# Mutations in a minibinder against an Arc family DNA-binding protein

The target was an Arc family DNA-binding protein from Sphingomonadaceae.

Target sequence: MASRYHARQNGGKVTGTSATDDKALIRLPPGMRDELKSLAHAGYRSMNAEIVARLRRDIDREKAASAPSA

Starting binder sequence: GPKIKKITFDKDDNTLDIIYDDGIVDVAISSEPGTFMITDSLFKEIKSFAKENPLKDSFVGENDVELYDEDGNLLHFFYDKKGNVIVEVKEAQ

Here is the predicted structure of the unmutated complex.
Amino acid sequence: MASRYHARQNGGKVTGTSATDDKALIRLPPGMRDELKSLAHAGYRSMNAEIVARLRRDIDREKAASAPSA
Amino acid sequence: GPKIKKITFDKDDNTLDIIYDDGIVDVAISSEPGTFMITDSLFKEIKSFAKENPLKDSFVGENDVELYDEDGNLLHFFYDKKGNVIVEVKEAQ
Repeated sequence: MASRYHARQNGGKVTGTSATDDKALIRLPPGMRDELKSLAHAGYRSMNAEIVARLRRDIDREKAASAPSA
Repeated sequence: GPKIKKITFDKDDNTLDIIYDDGIVDVAISSEPGTFMITDSLFKEIKSFAKENPLKDSFVGENDVELYDEDGNLLHFFYDKKGNVIVEVKEAQ
């Protein structure tokens, strides 16, 4: 799930107030949907929150791995 | 390519799941209960699915499709005023 931002839609539609800003469509390979839902249930959170948490952690890990040494 | 096998609403996670015959799943997620957005290309696939399945006489709009999932939830696909494809779910009771 991308961070919340105001949608920039095609065709010259520029809206910052649509509830659609909080919506996403993700294609998952076989099995991954069930894995994510199981992980979300174990953590008492929605699938959306689980995906966001996983992406956040991985992005932060990547930033740490590429941070310049002082 | 793979064809849509079924479409279902998961009320506990608030997802709309489009399940293909090869096991791929398109998952629509939303913070708004029972309301989702999908791509125009996926909507075209869903229209084809609706025409090819026993949804024979009630799901024909070019801009409007109504489907029931296995749990009896009504899935209503339509274009909003901005041209987005919206899906609204009416839960079975």

All structures and effects on binding described here were computed by a predictive model, and none was measured.

## 1. Glu32Gln

In the starting binder, the first incumbent, loop residue Glu32 formed a salt bridge with target Lys23 but lay near the like charge of target Asp22. From what the model said, Glu32Gln likely had no appreciable effect on binding, and it was not kept. Gln32 hydrogen-bonded to Lys23, so relief from repulsion may have offset the lost salt bridge.

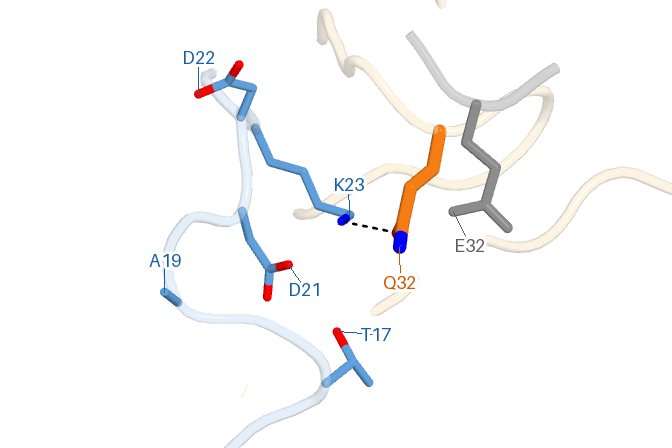
Glu32Gln, with the old side chain in gray, the new one in orange, and target residues including Asp22 and Lys23 in blue. Only one of the repeated predictions is pictured each time, with dashes for its possible hydrogen bonds; the text goes by what most predictions agree on, which may be fewer bonds.

## 2. Asp26Asn/Ala28Phe

On binder strand 3, Asp26 lay against target Arg27 and formed a salt bridge with it, while Ala28 grazed target Ala24 and Leu25. For predicted binding, Asp26Asn/Ala28Phe was very harmful. The model could not place the mutant on the target with confidence. Either the missing charge or the bulky ring could have been responsible.

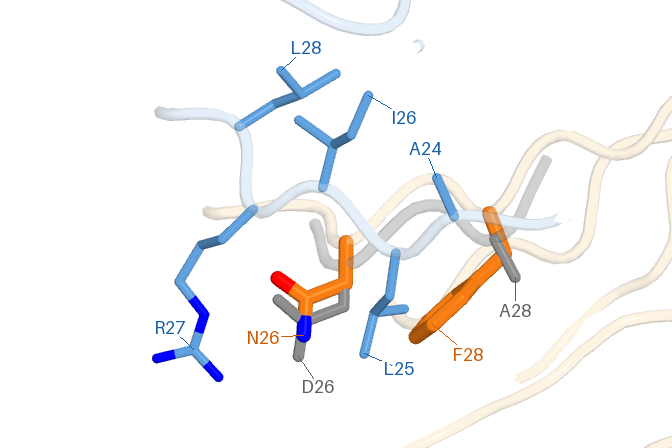
Asp26Asn/Ala28Phe superimposed on the incumbent's pose, beside target residues Ala24 to Leu28.

## 3. Thr35Val

Thr35, on binder strand 4, rested against target Lys23. At a computational first look, Thr35Val seemed neutral for binding, and the incumbent stood. Valine, similar in shape to threonine, kept the contact, which suggested that the hydroxyl contributed little.

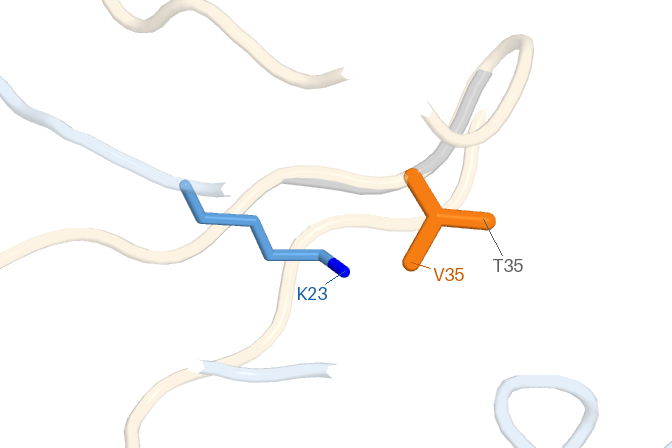
Thr35Val beside target Lys23, with the incumbent superimposed on the mutant's pose.

## 4. Lys82Tyr

Lys82 occupied a binder loop and had no persistent contact with the target. Per the model, Lys82Tyr probably left recognition intact, and it was not adopted. The tyrosine found no lasting partner either, as might be expected outside the working interface.

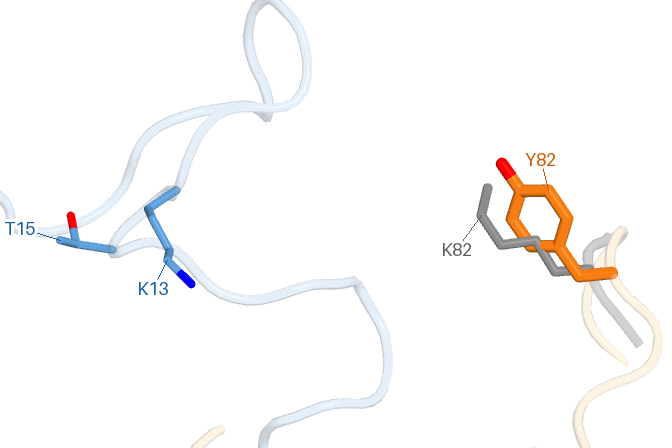
Lys82Tyr, shown with target Lys13 and Thr15.

## 5. Ile29Tyr

Ile29, on binder strand 3, shared a backbone hydrogen bond with target Ala24 and nestled against both that residue and target Asn48. According to the model, Ile29Tyr likely diminished binding greatly. Tyr29 retained the same bond and neighbors, so the contacts did not explain the loss. A long, polar-tipped ring may have fitted poorly in a space suited to a branched aliphatic group.

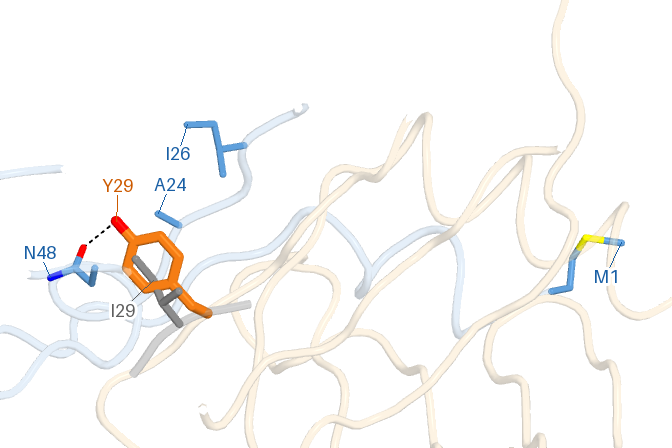
Ile29Tyr among target residues including Ala24, Ile26 and Asn48.

## 6. Val27Thr/Ala28Pro

Val27, also on binder strand 3, paired its backbone with target Ile26 and touched target Leu28, Arg33 and Met47. Its neighbor Ala28 made only glancing contact with the target. For binding as modelled, Val27Thr/Ala28Pro was severely detrimental, and no reliable complex emerged. Threonine brings a hydroxyl into largely nonpolar surroundings, while proline lacks an amide hydrogen and tends to distort strands. Either might have upset the pairing between the two proteins.

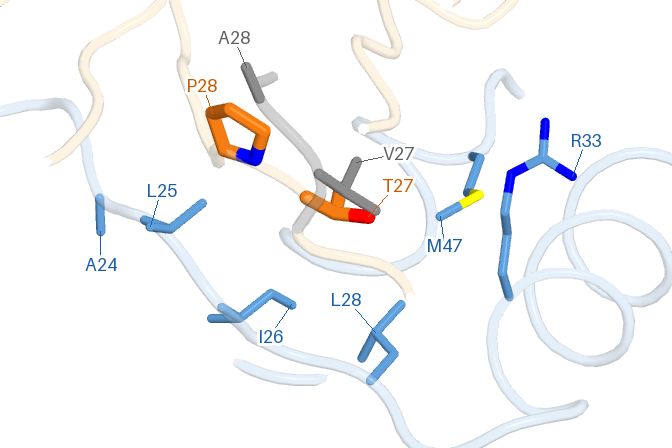
Val27Thr/Ala28Pro, with target residues including Ile26, Leu28, Arg33 and Met47.

## 7. Ile38Met

Binder loop residue Ile38 made a hydrophobic contact with target Leu25. On a quick reading of the prediction, Ile38Met seemed to make little difference to binding, and isoleucine stayed. Met38 only brushed Leu25, implying that close packing from this position was not essential.

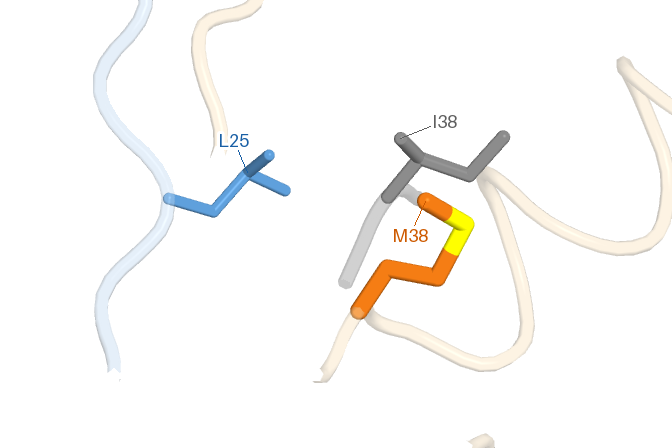
Ile38Met beside target Leu25.

## 8. Tyr20Asn

Tyr20, on binder strand 2, hydrogen-bonded to target Arg27. Per the model, Tyr20Asn probably left recognition much as it was, and the incumbent remained. The shorter asparagine scarcely reached Arg27, and binder Asp26 also ceased to pack against that arginine, though their salt bridge survived. The two lost contacts were apparently dispensable.

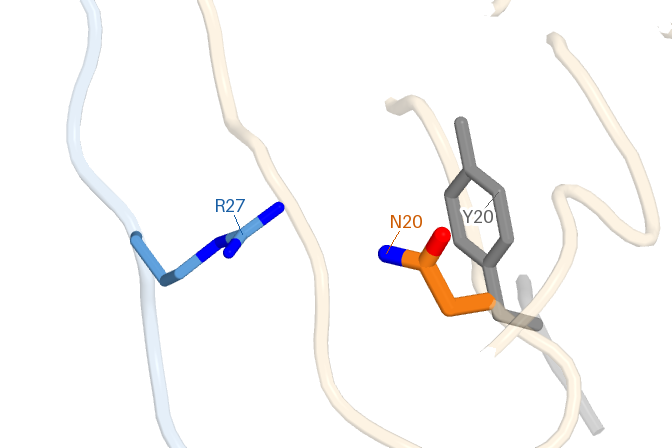
Tyr20Asn beside target Arg27.

## 9. Asp26Pro/Asn84His

Binder Asp26 supplied the strand 3 salt bridge to target Arg27, whereas Asn84, on strand 7, only skimmed target Thr20. From what the model said, Asp26Pro/Asn84His likely weakened binding drastically. The mutant had no dependable placement on the target. Proline would both remove the charge and strain the pairing strand, a plausible cause, although its effect was not separated from that of Asn84His.

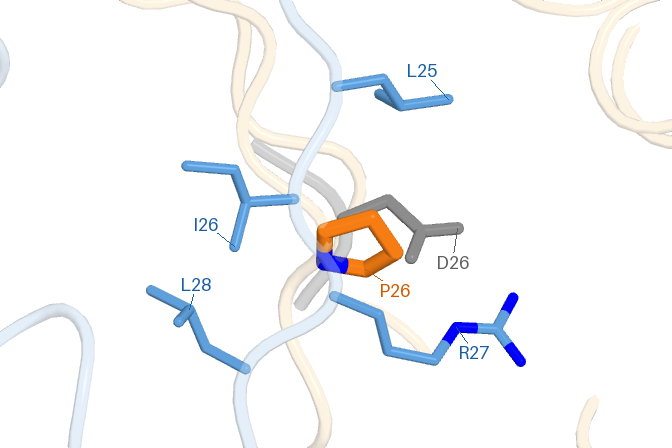
Asp26Pro superimposed on the incumbent's pose, beside target residues Leu25 to Leu28.

## 10. Asp10Glu/Leu42Val

Asp10, on binder strand 1, formed a salt bridge with target Lys37, and Leu42, on binder helix 1, leaned on target Leu25. For predicted binding, Asp10Glu/Leu42Val was beneficial, and this mutant became the incumbent.

Glu10 bridged to both Arg33 and Lys37 of the target helix, while Val42 still touched Leu25. Packing also changed elsewhere: binder Thr15, Asp26 and Ile29 gained contacts with target Asn48, Leu25 and Ile26, respectively, and binder Val27 drew away from Arg33. The extra methylene of glutamate plausibly let one carboxylate serve two basic residues, but the smaller valine may also have helped the surfaces settle together. The gain could be assigned only to the pair.

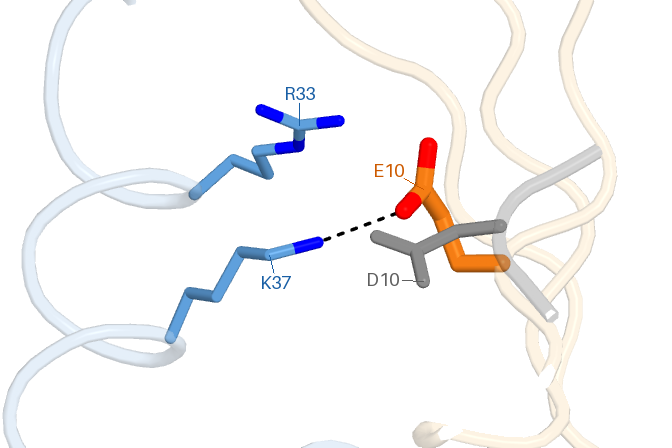
Asp10Glu with target Arg33 and Lys37.

## 11. Asp13Leu

In the new incumbent, loop residue Asp13 formed a salt bridge with target Lys37 and hydrogen bonds to target His41 and the backbone of target Met47, against which it also packed. At a computational first look, Asp13Leu seemed to hurt binding, and it was dropped.

Leu13 lay against target Lys37, Ala40, His41 and Met47 and shared a backbone hydrogen bond with Met47. Nearby, binder Glu10 lost its bridge to target Arg33, and binder Thr15 its contact with target Asn48. Binder Val27 exchanged Met47 for Arg33, while binder Ile29 picked up Met47. The added nonpolar contact apparently could not repay the loss of the carboxylate's polar network.

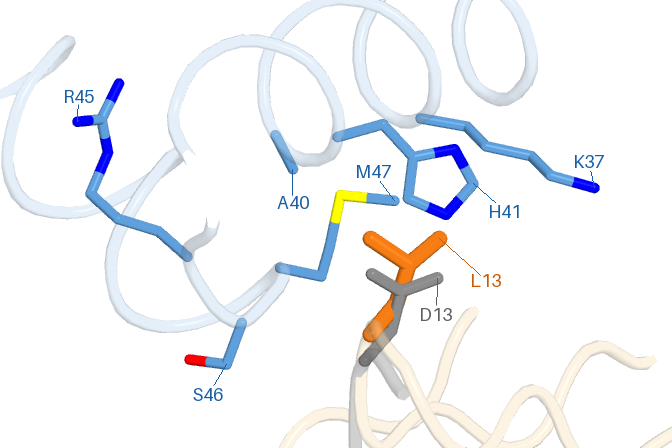
Asp13Leu among target residues including Lys37, Ala40, His41 and Met47.

## 12. Asp13Arg

This mutation replaced the same binder aspartate, the partner of target Lys37, His41 and Met47. Per the model, Asp13Arg probably impaired recognition severely. No trustworthy bound arrangement was found, so new contacts could not be assigned. A long cation would be expected to forfeit the aspartate's bonds and also repel Lys37, which may be why it fared worse than leucine.

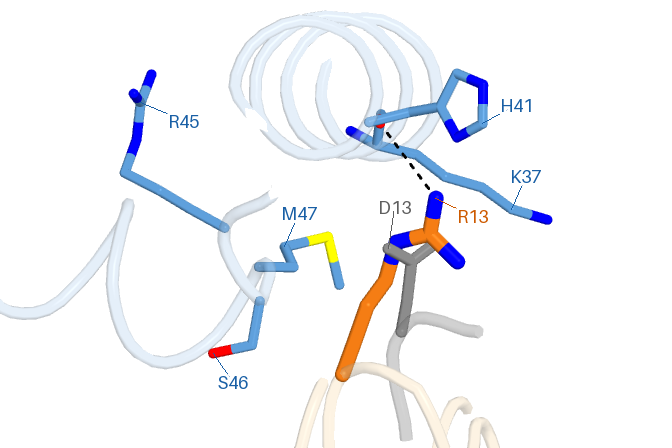
Asp13Arg, with target residues including Lys37, His41 and Arg45.

## 13. Thr39Val

Thr39, in a binder loop, was in marginal contact with target Leu25. By the model's account, Thr39Val likely had no real effect on binding, and it was not carried forward. Val39 remained at the fringe of Leu25, probably too distant to profit from its greater hydrophobicity. Binder Glu32 no longer sat near the like charge of target Asp22, without evident benefit.

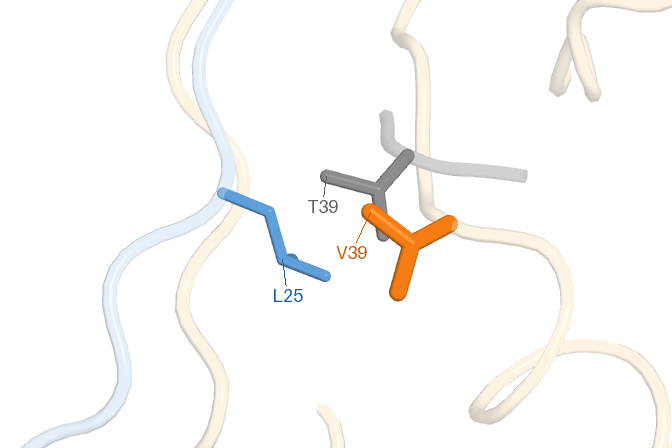
Thr39Val near target Leu25.

## 14. Asn84Met

Asn84, on binder strand 7, only just reached target Thr20. For computed binding, Asn84Met was inconsequential, and the incumbent was retained. Met84 made no consistent contact with the target. This tolerance hinted that proline had been the larger problem in Asp26Pro/Asn84His, although histidine was not tested alone.

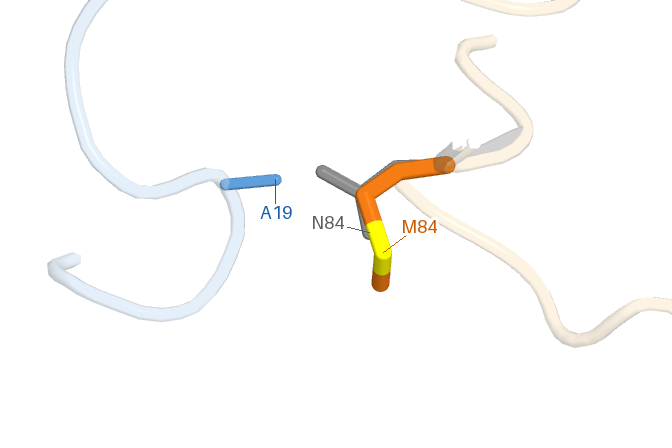
Asn84Met with target Ala19, the incumbent superimposed on the mutant's pose.

## 15. Val27Ile/Phe36Asp

Binder Val27 paired with the backbone of target Ile26 and touched target Leu28 and Met47, while Phe36, on binder strand 4, had slight contact with target Lys23. On a quick reading of the prediction, Val27Ile/Phe36Asp seemed to hurt binding badly.

Ile27 kept the valine's contacts and added target Arg33, and Asp36 grazed target Thr17. The binder shifted, however: its Ser31 lost a hydrogen bond to target Asp22, and its Glu32 left both that like charge and the salt bridge with Lys23. Replacing an aromatic ring with a charge may have disturbed the binder's own packing, or the larger isoleucine may have displaced the strand.

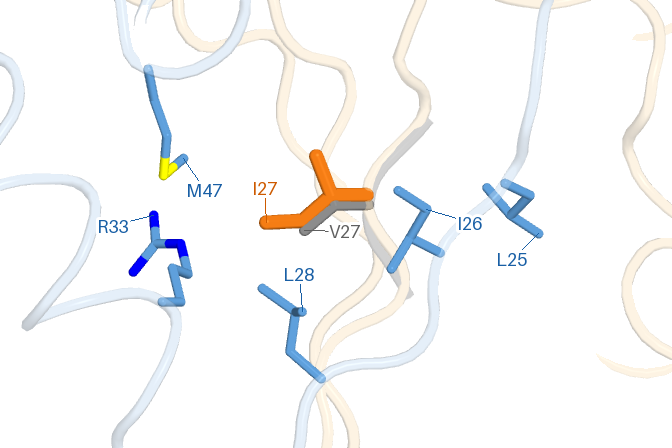
Val27Ile near target Ile26, Leu28, Arg33 and Met47, with the incumbent superimposed on the mutant's pose.

## 16. Asn14Glu

Asn14, on binder strand 2, made only faint contact with target Asn48. Per the model, Asn14Glu probably enhanced recognition, and it joined Asp10Glu/Leu42Val in the incumbent.

Glu14 hydrogen-bonded to target Ser46, lay against Ser46 and Asn48, and made a backbone hydrogen bond to Asn48. The adjacent binder Asp13 also gained packing against target Lys37. The longer side chain seemingly reached a polar site that asparagine had left unused. Ser46 lay just ahead of a target helix, and the amino ends of helices generally suit a negative charge.

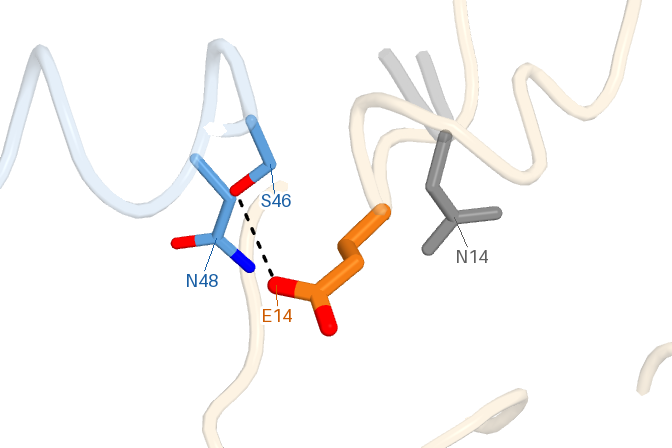
Asn14Glu with target Ser46 and Asn48.

## 17. Asp26Ser/Ile86Ser

Binder Asp26 now rested on target Leu25 and Arg27 and still formed its salt bridge with the arginine. Ile86, on binder strand 7, had no stable contact with the target. From what the model said, Asp26Ser/Ile86Ser likely diminished binding sharply, and the mutant could not be positioned with any certainty. Loss of the salt bridge would fit all three mutants that replaced Asp26. Each carried a second mutation, however, and here a serine in place of a hydrophobic strand residue might have weakened the fold.

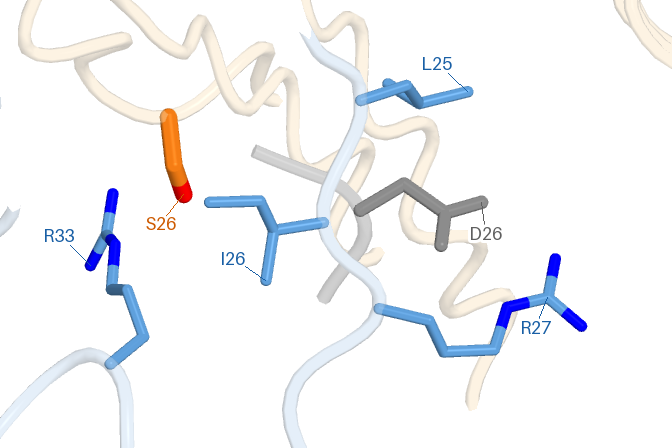
Asp26Ser superimposed on the incumbent's pose, with target Leu25, Ile26, Arg27 and Arg33.

## The resulting design and the target's preferences

The best design was Asp10Glu/Asn14Glu/Leu42Val. It was predicted to bind far better than the starting binder, and its interface was modelled with confidence.

Final binder sequence: GPKIKKITFEKDDETLDIIYDDGIVDVAISSEPGTFMITDSVFKEIKSFAKENPLKDSFVGENDVELYDEDGNLLHFFYDKKGNVIVEVKEAQ

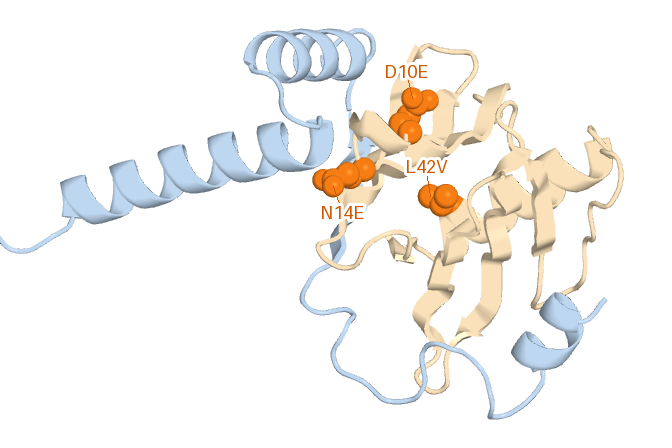
The final complex, with the target in pale blue, the binder in pale orange and the side chains that differ from the start as orange spheres.

The predictions favored a binder that paired a strand with the target's own, joining the backbones of binder Val25, Val27 and Ile29 to target Leu28, Ile26 and Ala24. Isoleucine was strongly preferred to tyrosine at binder position 29. Asp26, opposite target Arg27, and the compact, nonpolar Val27 and Ala28 appeared best left alone, although that evidence came entirely from double mutants.

Beside this strand, the predictions favored an acidic patch on the binder: Glu10 reaching target Arg33 and Lys37, Asp13 engaging target Lys37, His41 and the Met47 backbone, and Glu14 meeting target Ser46 and Asn48. Single mutations supported the choices at positions 13 and 14, whereas Glu10 was favored together with Val42, a small hydrophobic partner for target Leu25.

Binder positions 20, 32, 35, 38, 39, 82 and 84 each tolerated the one substitution tested there alone, without gain. The predictions argued against a hydrophobic or basic residue at 13 and a large aromatic at 29. Less directly, they also argued against removing the charge at 26, putting proline or added bulk into the pairing strand, and making hydrophobic strand residues such as binder Phe36 and Ile86 polar.